The target is a CdiI immunity protein domain-containing protein from Methylocystis.

Target sequence: MKVPDALYEMCGWFDLELEENIPEGSDDISYAIGHLSEDEKGIVKDFLTEILTGDPSDKELEAVWFDGGARVGFADQQHYRVYLEEIWRRLKAEGSSQGE

Starting minibinder: QKISAKWREKALKLAEKELEKVVKETEEQIKKVSDPKEKRRLIEIVFYAFYRSFRNYVKANGPGISKKEFKELMKEARAPYKAQYDKLLELAEQ

Predicted complex (target, then binder):
Amino acid sequence: MKVPDALYEMCGWFDLELEENIPEGSDDISYAIGHLSEDEKGIVKDFLTEILTGDPSDKELEAVWFDGGARVGFADQQHYRVYLEEIWRRLKAEGSSQGE
Amino acid sequence: QKISAKWREKALKLAEKELEKVVKETEEQIKKVSDPKEKRRLIEIVFYAFYRSFRNYVKANGPGISKKEFKELMKEARAPYKAQYDKLLELAEQ
Repeated sequence: MKVPDALYEMCGWFDLELEENIPEGSDDISYAIGHLSEDEKGIVKDFLTEILTGDPSDKELEAVWFDGGARVGFADQQHYRVYLEEIWRRLKAEGSSQGE
Repeated sequence: QKISAKWREKALKLAEKELEKVVKETEEQIKKVSDPKEKRRLIEIVFYAFYRSFRNYVKANGPGISKKEFKELMKEARAPYKAQYDKLLELAEQ
């Protein structure tokens, strides 16, 4: 699957070293999103909106995660959905606060 | 330093021994898979599970380890993981 470059910029932060780099009071998702520009956040938000509203399977979301360049995997296939939905939720919340 | 050199050496030896088992098992599982993308995903799953397992071991069995000592230990343990991980990823792409 072809994914936008902005997804690559975000997902690439998920690797074996991530936990050691997270600042106090933050988490992995906030840290990864925080590296994106406002334009890149919009691109990721639009991409995830398209994918997640299209009734995707857990296997399809796993493909998005790895095609995005992430270097960590989960034994529970539902975990990719948990991560991508939470990323999407946070990006939507940011846009609502600023754009409205 | 609260973590003795003996404990540290024992922990790294344990990580290497368990890594050898994970690599051997991963190589055998990869033989049953033809799709390079599925091979890569398998590698990511088992290596991350192994990394977290070792991290939890250090946290449970090394009370009093400083944040700096912990980071240094995980970095040392990671070097053999990364070498084997990169080797398996190259193999999976062929």

All structures and binding effects described here were computed, not measured.

## Step 1: R40E+K82Y

R40E+K82Y made a poorer predicted binder than the starting design, which remained the running best. On binder helix 2, Arg40 had lain against target Phe66 and hydrogen-bonded to the backbone of Phe66 and Ala70; Lys82, on helix 3, had no lasting contact. The variant could not be placed reliably. Glutamate cannot donate those hydrogen bonds, a possible cause.

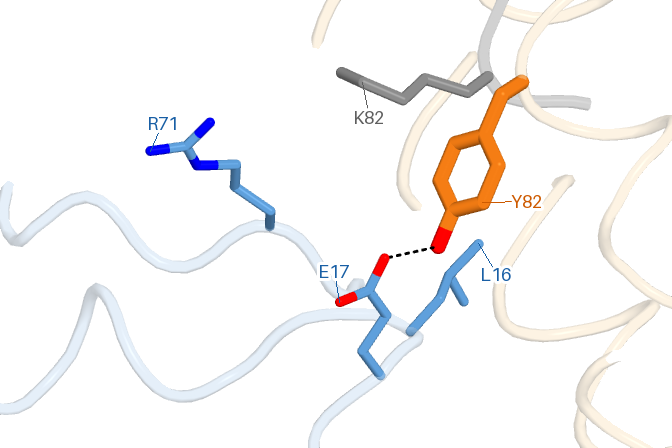
K82Y near target Leu16, Glu17 and Arg71, with the old side chain gray, the new one orange and target residues blue. Only one of the repeated predictions is pictured each time, with dashes for its possible hydrogen bonds; the text follows the consensus of the predictions, so the two can differ.

## Step 2: I45D+D86T

With I45D+D86T, the design was less likely to bind, by the model, and was dropped. Binder Ile45 had rested on the target loop of Gly73, Phe74 and Ala75, while Asp86 had no regular partner. No dependable complex emerged, perhaps because burying a charge against that nonpolar patch is costly.

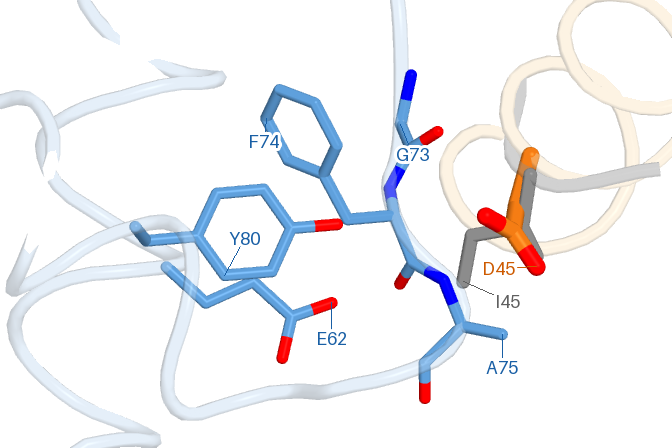
I45D, overlaid on the earlier design's pose, near target Gly73, Phe74 and Ala75.

## Step 3: R41S+R78E

R41S+R78E underperformed in silico and was not kept. Binder Arg41 had leaned on target Phe66, and binder Arg78 had formed salt bridges with target Glu17 and Glu20. The variant's position was uncertain. Serine offers little packing surface, and glutamate would face like charges, so either mutation could have hurt.

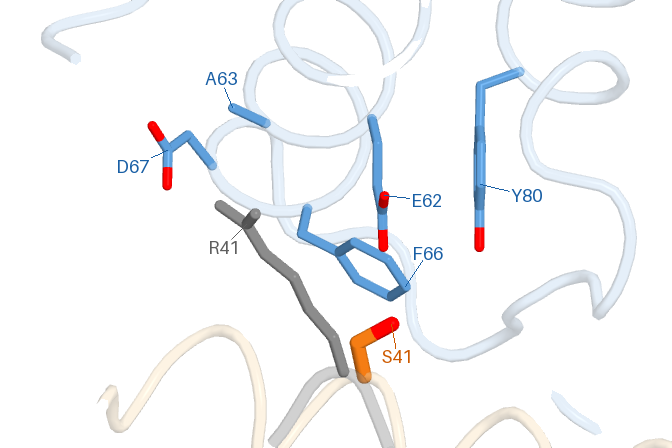
R41S, overlaid on the earlier design's pose, near target Glu62, Phe66 and Asp67.

## Step 4: R41I+R52Q

R41I+R52Q was predicted to bind far more tightly and became the running best. Binder Ile41 kept arginine's contact with target Phe66 and added Glu62, while binder Gln52 grazed target Glu19, where Arg52 had held nothing. New salt bridges joined binder Glu38 to target Lys59 and binder Arg55 to target Glu20, although Glu38 also approached the like charge of target Glu62. The helix may have seated better, but neither mutation was tested alone.

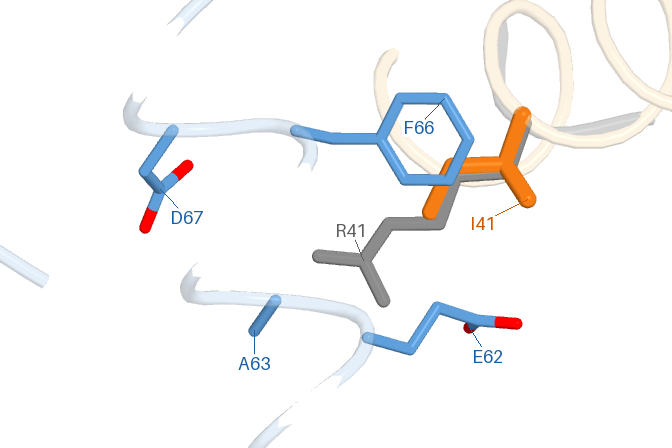
R41I near target Glu62, Ala63, Phe66 and Asp67.

## Step 5: K82Y+Y85R

The pair K82Y+Y85R outperformed the running best in silico and replaced it. Unlike the idle lysine, binder Tyr82 covered target Asp15 and Leu16 and hydrogen-bonded to Glu17. Binder Tyr85 had only brushed target Arg71; its replacement, Arg85, bonded to that residue's backbone, despite their like charges, and formed a salt bridge with target Asp15. Helix 3 thus gained partners on an acidic loop, which suggests that R40E was the liability in step 1.

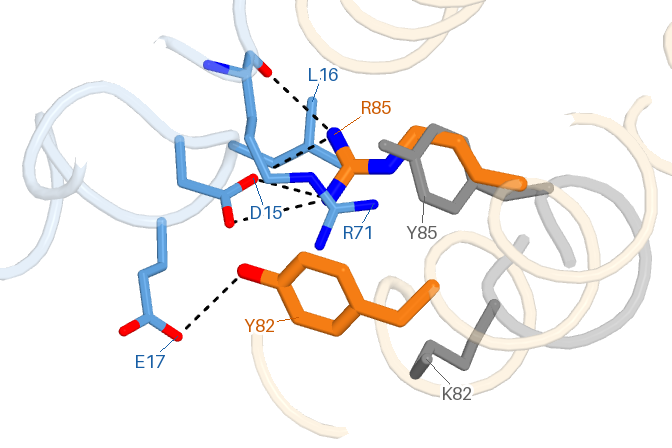
K82Y+Y85R near target Asp15, Leu16, Glu17 and Arg71.

## Step 6: Y51V+Y82M

Y51V+Y82M was far inferior by the score and was discarded. Binder Tyr51 had contacted target Leu16 and Glu20, hydrogen-bonding to the latter, and binder Tyr82 had spanned target Asp15 to Glu17. No trustworthy arrangement was found. Removing both rings and both hydroxyls may have left too little to hold this region.

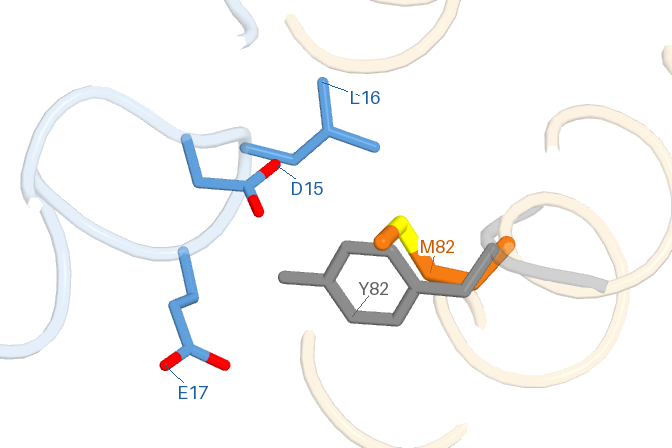
Y82M, overlaid on the earlier design's pose, near target Asp15, Leu16 and Glu17.

## Step 7: K37N+E44K

After K37N+E44K, the design was much less likely to bind, by the model, and the running best stood. Binder Lys37 had paired with target Asp67, and binder Glu44 with target Arg71 while also touching Phe66. The variant could not be positioned with confidence. Plausibly, one salt bridge vanished and the other turned into repulsion.

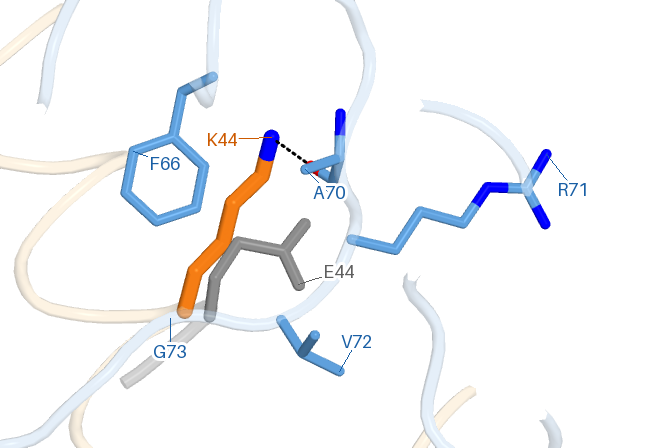
E44K near target Phe66, Arg71 and Val72.

## Step 8: I41V+R85N

I41V+R85N gave a much poorer predicted binder, with no reliable placement, and was set aside. Valine is one carbon smaller than binder Ile41, which had reached target Glu62 and Phe66. Asparagine lacks the length and charge with which binder Arg85 had linked target Asp15 and the Arg71 backbone. The latter is the larger chemical change, but the effects were not separated.

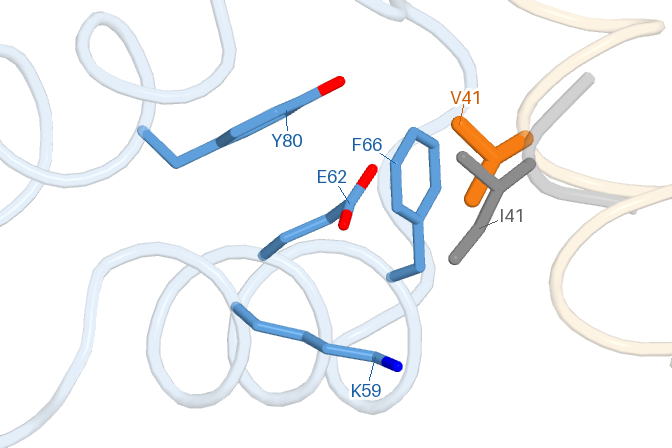
I41V near target Lys59, Glu62 and Phe66.

## Step 9: E44Y+K67R

E44Y+K67R was superior by the score and became the running best. Binder Tyr44 gave up glutamate's salt bridge with target Arg71 but lay across Phe66, Arg71 and Val72, and its backbone hydrogen-bonded to that of target Gly73. Binder Arg67 only skimmed target Ile22 and Glu24, losing lysine's salt bridge with Glu24. The gain despite two lost ion pairs suggests that broad packing at position 44 was worth more.

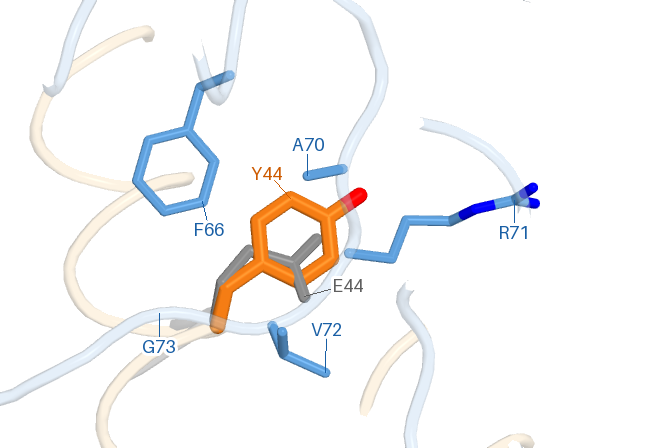
E44Y near target Phe66, Arg71, Val72 and Gly73.

## Step 10: R67L+Y82P

The R67L+Y82P variant was predicted to bind far more weakly and was rejected. Binder Leu67 lost only marginal contacts, but Pro82 lost all of tyrosine's packing and hydrogen bonds along target Asp15 to Glu17. Binder Tyr51 also shifted from target Glu20 to Glu19. Proline, which tends to disrupt helices, was the likelier cause.

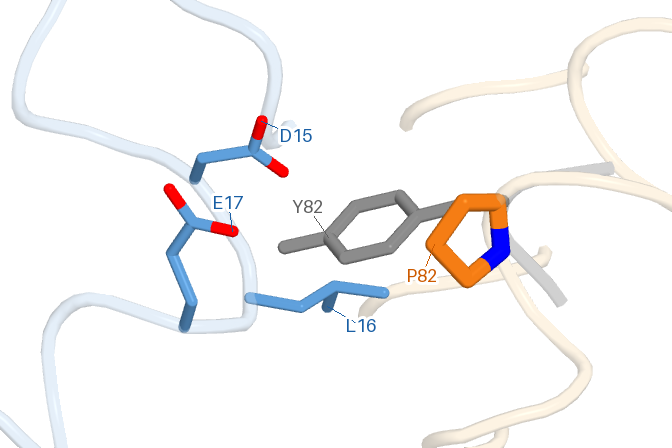
Y82P near target Asp15, Leu16 and Glu17.

## Step 11: Y44T+R55M

Y44T+R55M underperformed in silico, leaving the running best unchanged. Binder Thr44 still touched target Phe66, Arg71 and Val72, but the backbone bond to Gly73 disappeared. Binder Met55 stayed against target Glu19 without arginine's salt bridges to Glu19 and Glu20. Either the smaller side chain at 44 or the lost charge at 55 could have contributed.

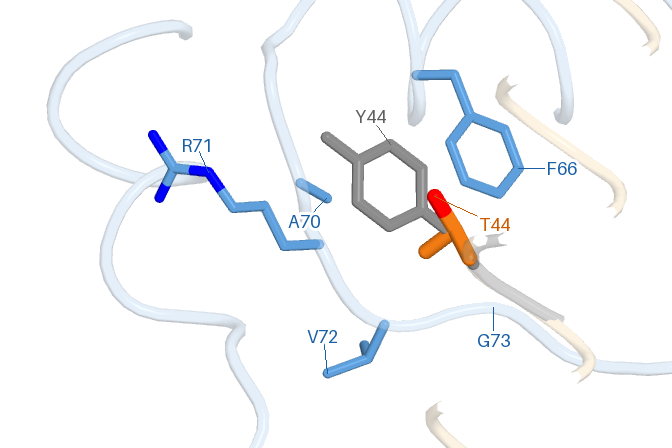
Y44T near target Phe66, Arg71, Val72 and Gly73.

## Step 12: R55H+Y81F

R55H+Y81F was about level with the running best by the score and was not adopted. Binder His55 rested on target Glu20 with neither of arginine's salt bridges, and binder Phe81 brushed target Leu16 as tyrosine had. Those bridges thus appeared dispensable, which hints that Y44T mattered in step 11.

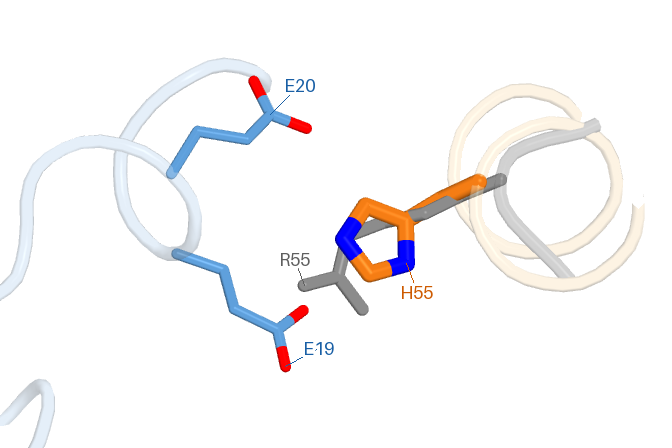
R55H near target Glu19 and Glu20.

## Step 13: Y44Q+Y82F

Y44Q+Y82F was predicted to bind more weakly and was not retained. Binder Gln44 kept target Phe66, Arg71 and the Gly73 backbone bond, but no longer reached Val72. Binder Phe82 still covered target Asp15 and Leu16 but, lacking a hydroxyl, lost both hydrogen bonds to Glu17. The ring at 44, the hydroxyl at 82, or both seemed to count.

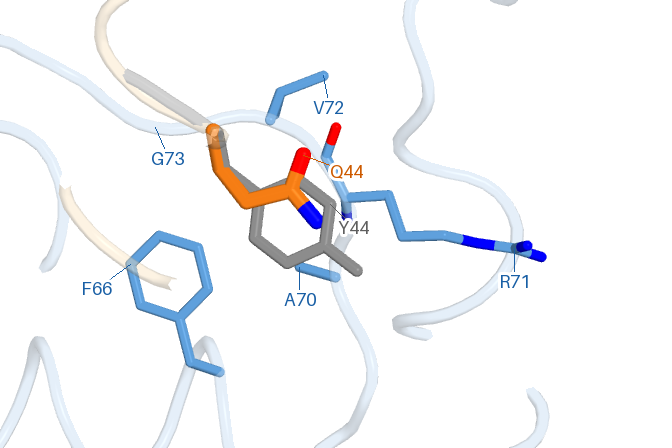
Y44Q near target Phe66, Arg71, Val72 and Gly73.

## Step 14: E38M+I41Q

With E38M+I41Q, the design was about as likely to bind, by the model, so the running best stayed. Binder Met38 gave up both the attraction to target Lys59 and the proximity to Glu62, losses that may have cancelled. Binder Gln41 held target Phe66 but not Glu62. Binder Ile45 gained Phe66, while Tyr44 lost its backbone bond to target Gly73.

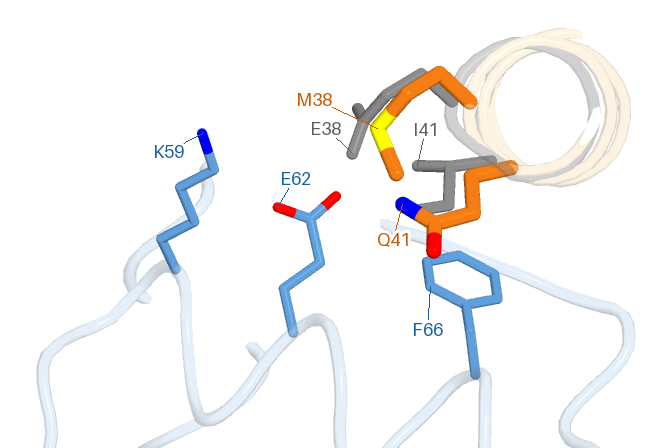
E38M+I41Q near target Lys59, Glu62 and Phe66.

## Step 15: E38D+I41Q

E38D+I41Q performed on a par with the running best in silico and was not carried forward. Binder Asp38 kept the negative charge but, being shorter, had no stable partner, and the other contacts shifted as in step 14. Position 41 apparently tolerated glutamine, which still lay against target Phe66.

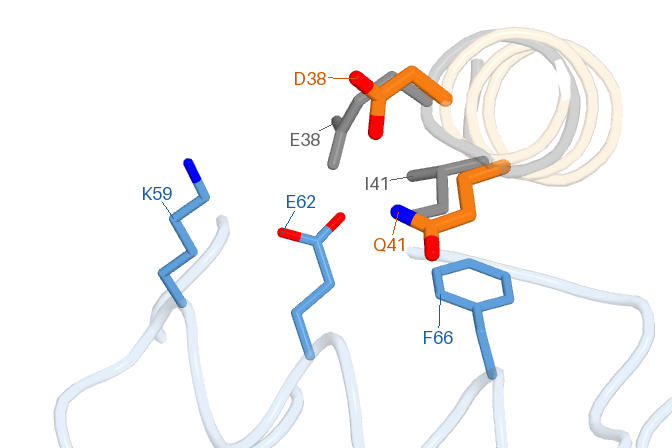
E38D+I41Q near target Lys59, Glu62 and Phe66.

## Step 16: Q52I+R78K

Q52I+R78K yielded a far poorer predicted binder and was abandoned. Binder Ile52 lost the hydrogen bond that Gln52 had been making to target Glu19. Binder Lys78 touched target Leu16 and Glu17 but formed a salt bridge only with Glu20, whereas arginine's broader charged group had also engaged Glu17. Binder Arg55 lost target Glu20 too, so the polar network may have loosened as a whole.

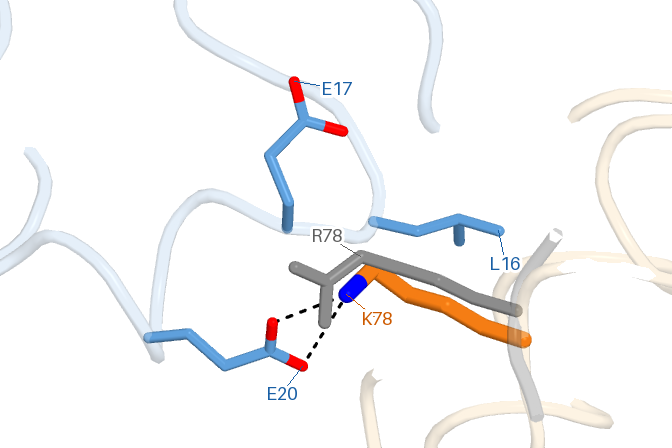
R78K near target Leu16, Glu17 and Glu20.

## Step 17: I45N+R85S

By the model, I45N+R85S was far less likely to bind, and it was dropped. Binder Ile45 had covered target Gly73 to Ala75, and binder Arg85 had held target Asp15 and the Arg71 backbone. No credible complex was obtained. The result echoed steps 2 and 8, suggesting that short polar residues suit these positions poorly.

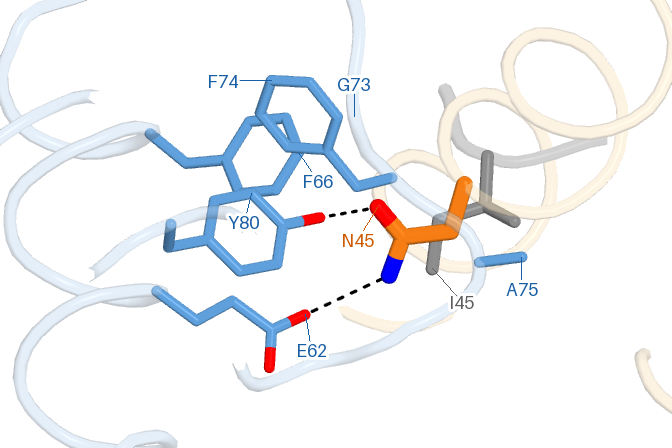
I45N near target Gly73, Phe74 and Ala75.

## Step 18: Y51T+K71Q

Y51T+K71Q was predicted to bind about as tightly as the running best, which was retained. Binder Thr51 kept target Leu16 but lost tyrosine's packing and hydrogen bond with Glu20. Binder Gln71 settled against that glutamate, which lysine had only grazed, and bonded to its backbone. One mutation may have compensated for the other.

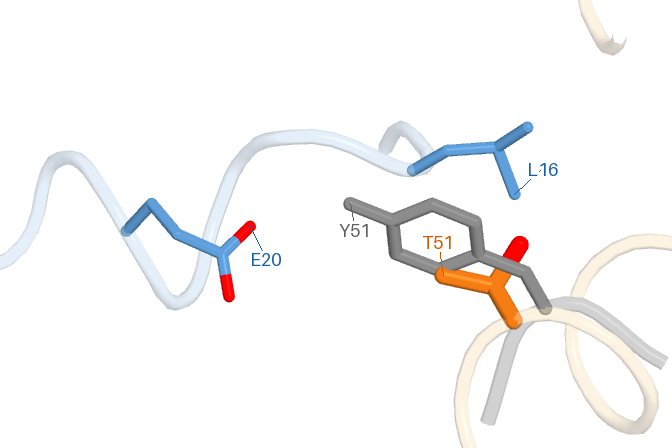
Y51T near target Leu16 and Glu20.

## Step 19: E38K+Q52M

E38K+Q52M was a comparable predicted binder and did not displace the running best. Binder Lys38 had no consistent contact in place of the salt bridge with target Lys59, and binder Met52 merely brushed target Glu19, without glutamine's hydrogen bond. Neither interaction seemed essential, which makes R78K the stronger suspect in step 16.

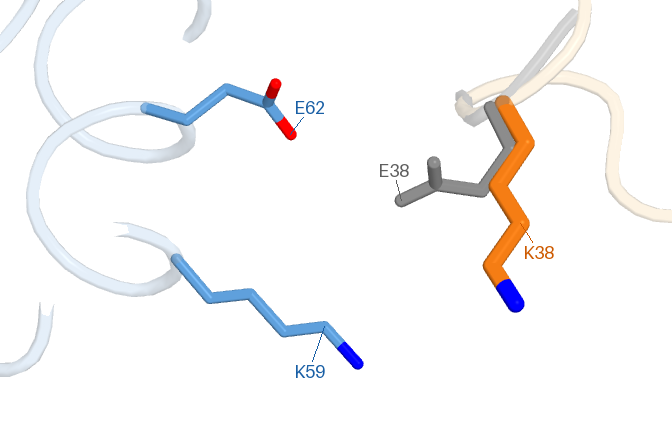
E38K near target Lys59 and Glu62.

## The final design and what the target favors

The overall best came from step 9 and carried R41I+E44Y+R52Q+K67R+K82Y+Y85R. It had a confidently modelled interface and was predicted to bind far more tightly than the starting design.

Final sequence: QKISAKWREKALKLAEKELEKVVKETEEQIKKVSDPKEKRILIYIVFYAFYQSFRNYVKANGPGISRKEFKELMKEARAPYYAQRDKLLELAEQ

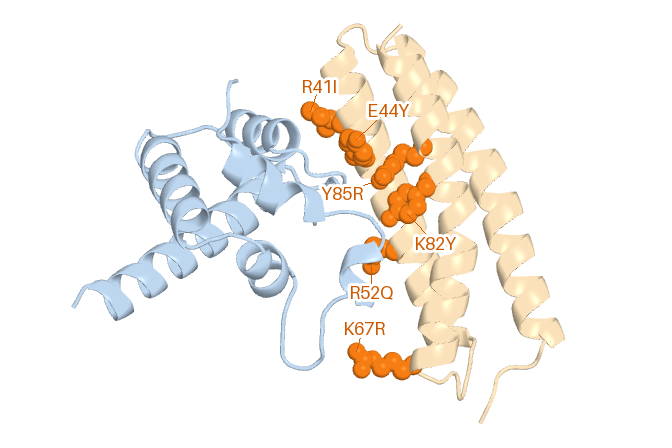
The final complex, with the target pale blue, the binder pale orange and side chains that differ from the start as orange spheres.

The predictions favor a binder that covers two regions, though paired mutations leave each position's share uncertain. Against the target's Phe66 and its Arg71 to Ala75 loop, they favor packing from helix 2: tyrosine at 44, isoleucine at 45, and isoleucine or glutamine at 41. Binder Tyr48, never varied, lay against target Leu16, Val72 and Phe74, and binder Lys37 paired with target Asp67 at the edge.

Along the target's acidic stretch from Asp15 to Glu20, the predictions favor long cationic side chains and hydrogen-bond donors on helix 3: Arg78, Tyr82 and Arg85. A hydrogen bond to target Glu20, from binder Tyr51 or Gln71, also appeared useful. Binder positions 38, 52, 55 and 81 accepted some substitutions.

The predictions argue against acid at binder positions 40, 45 or 78, lysine at 44 beside target Arg71, short polar residues at 45 or 85, and proline at 82. Even the conservative swaps R78K and Y82F appeared only in poorer predicted binders.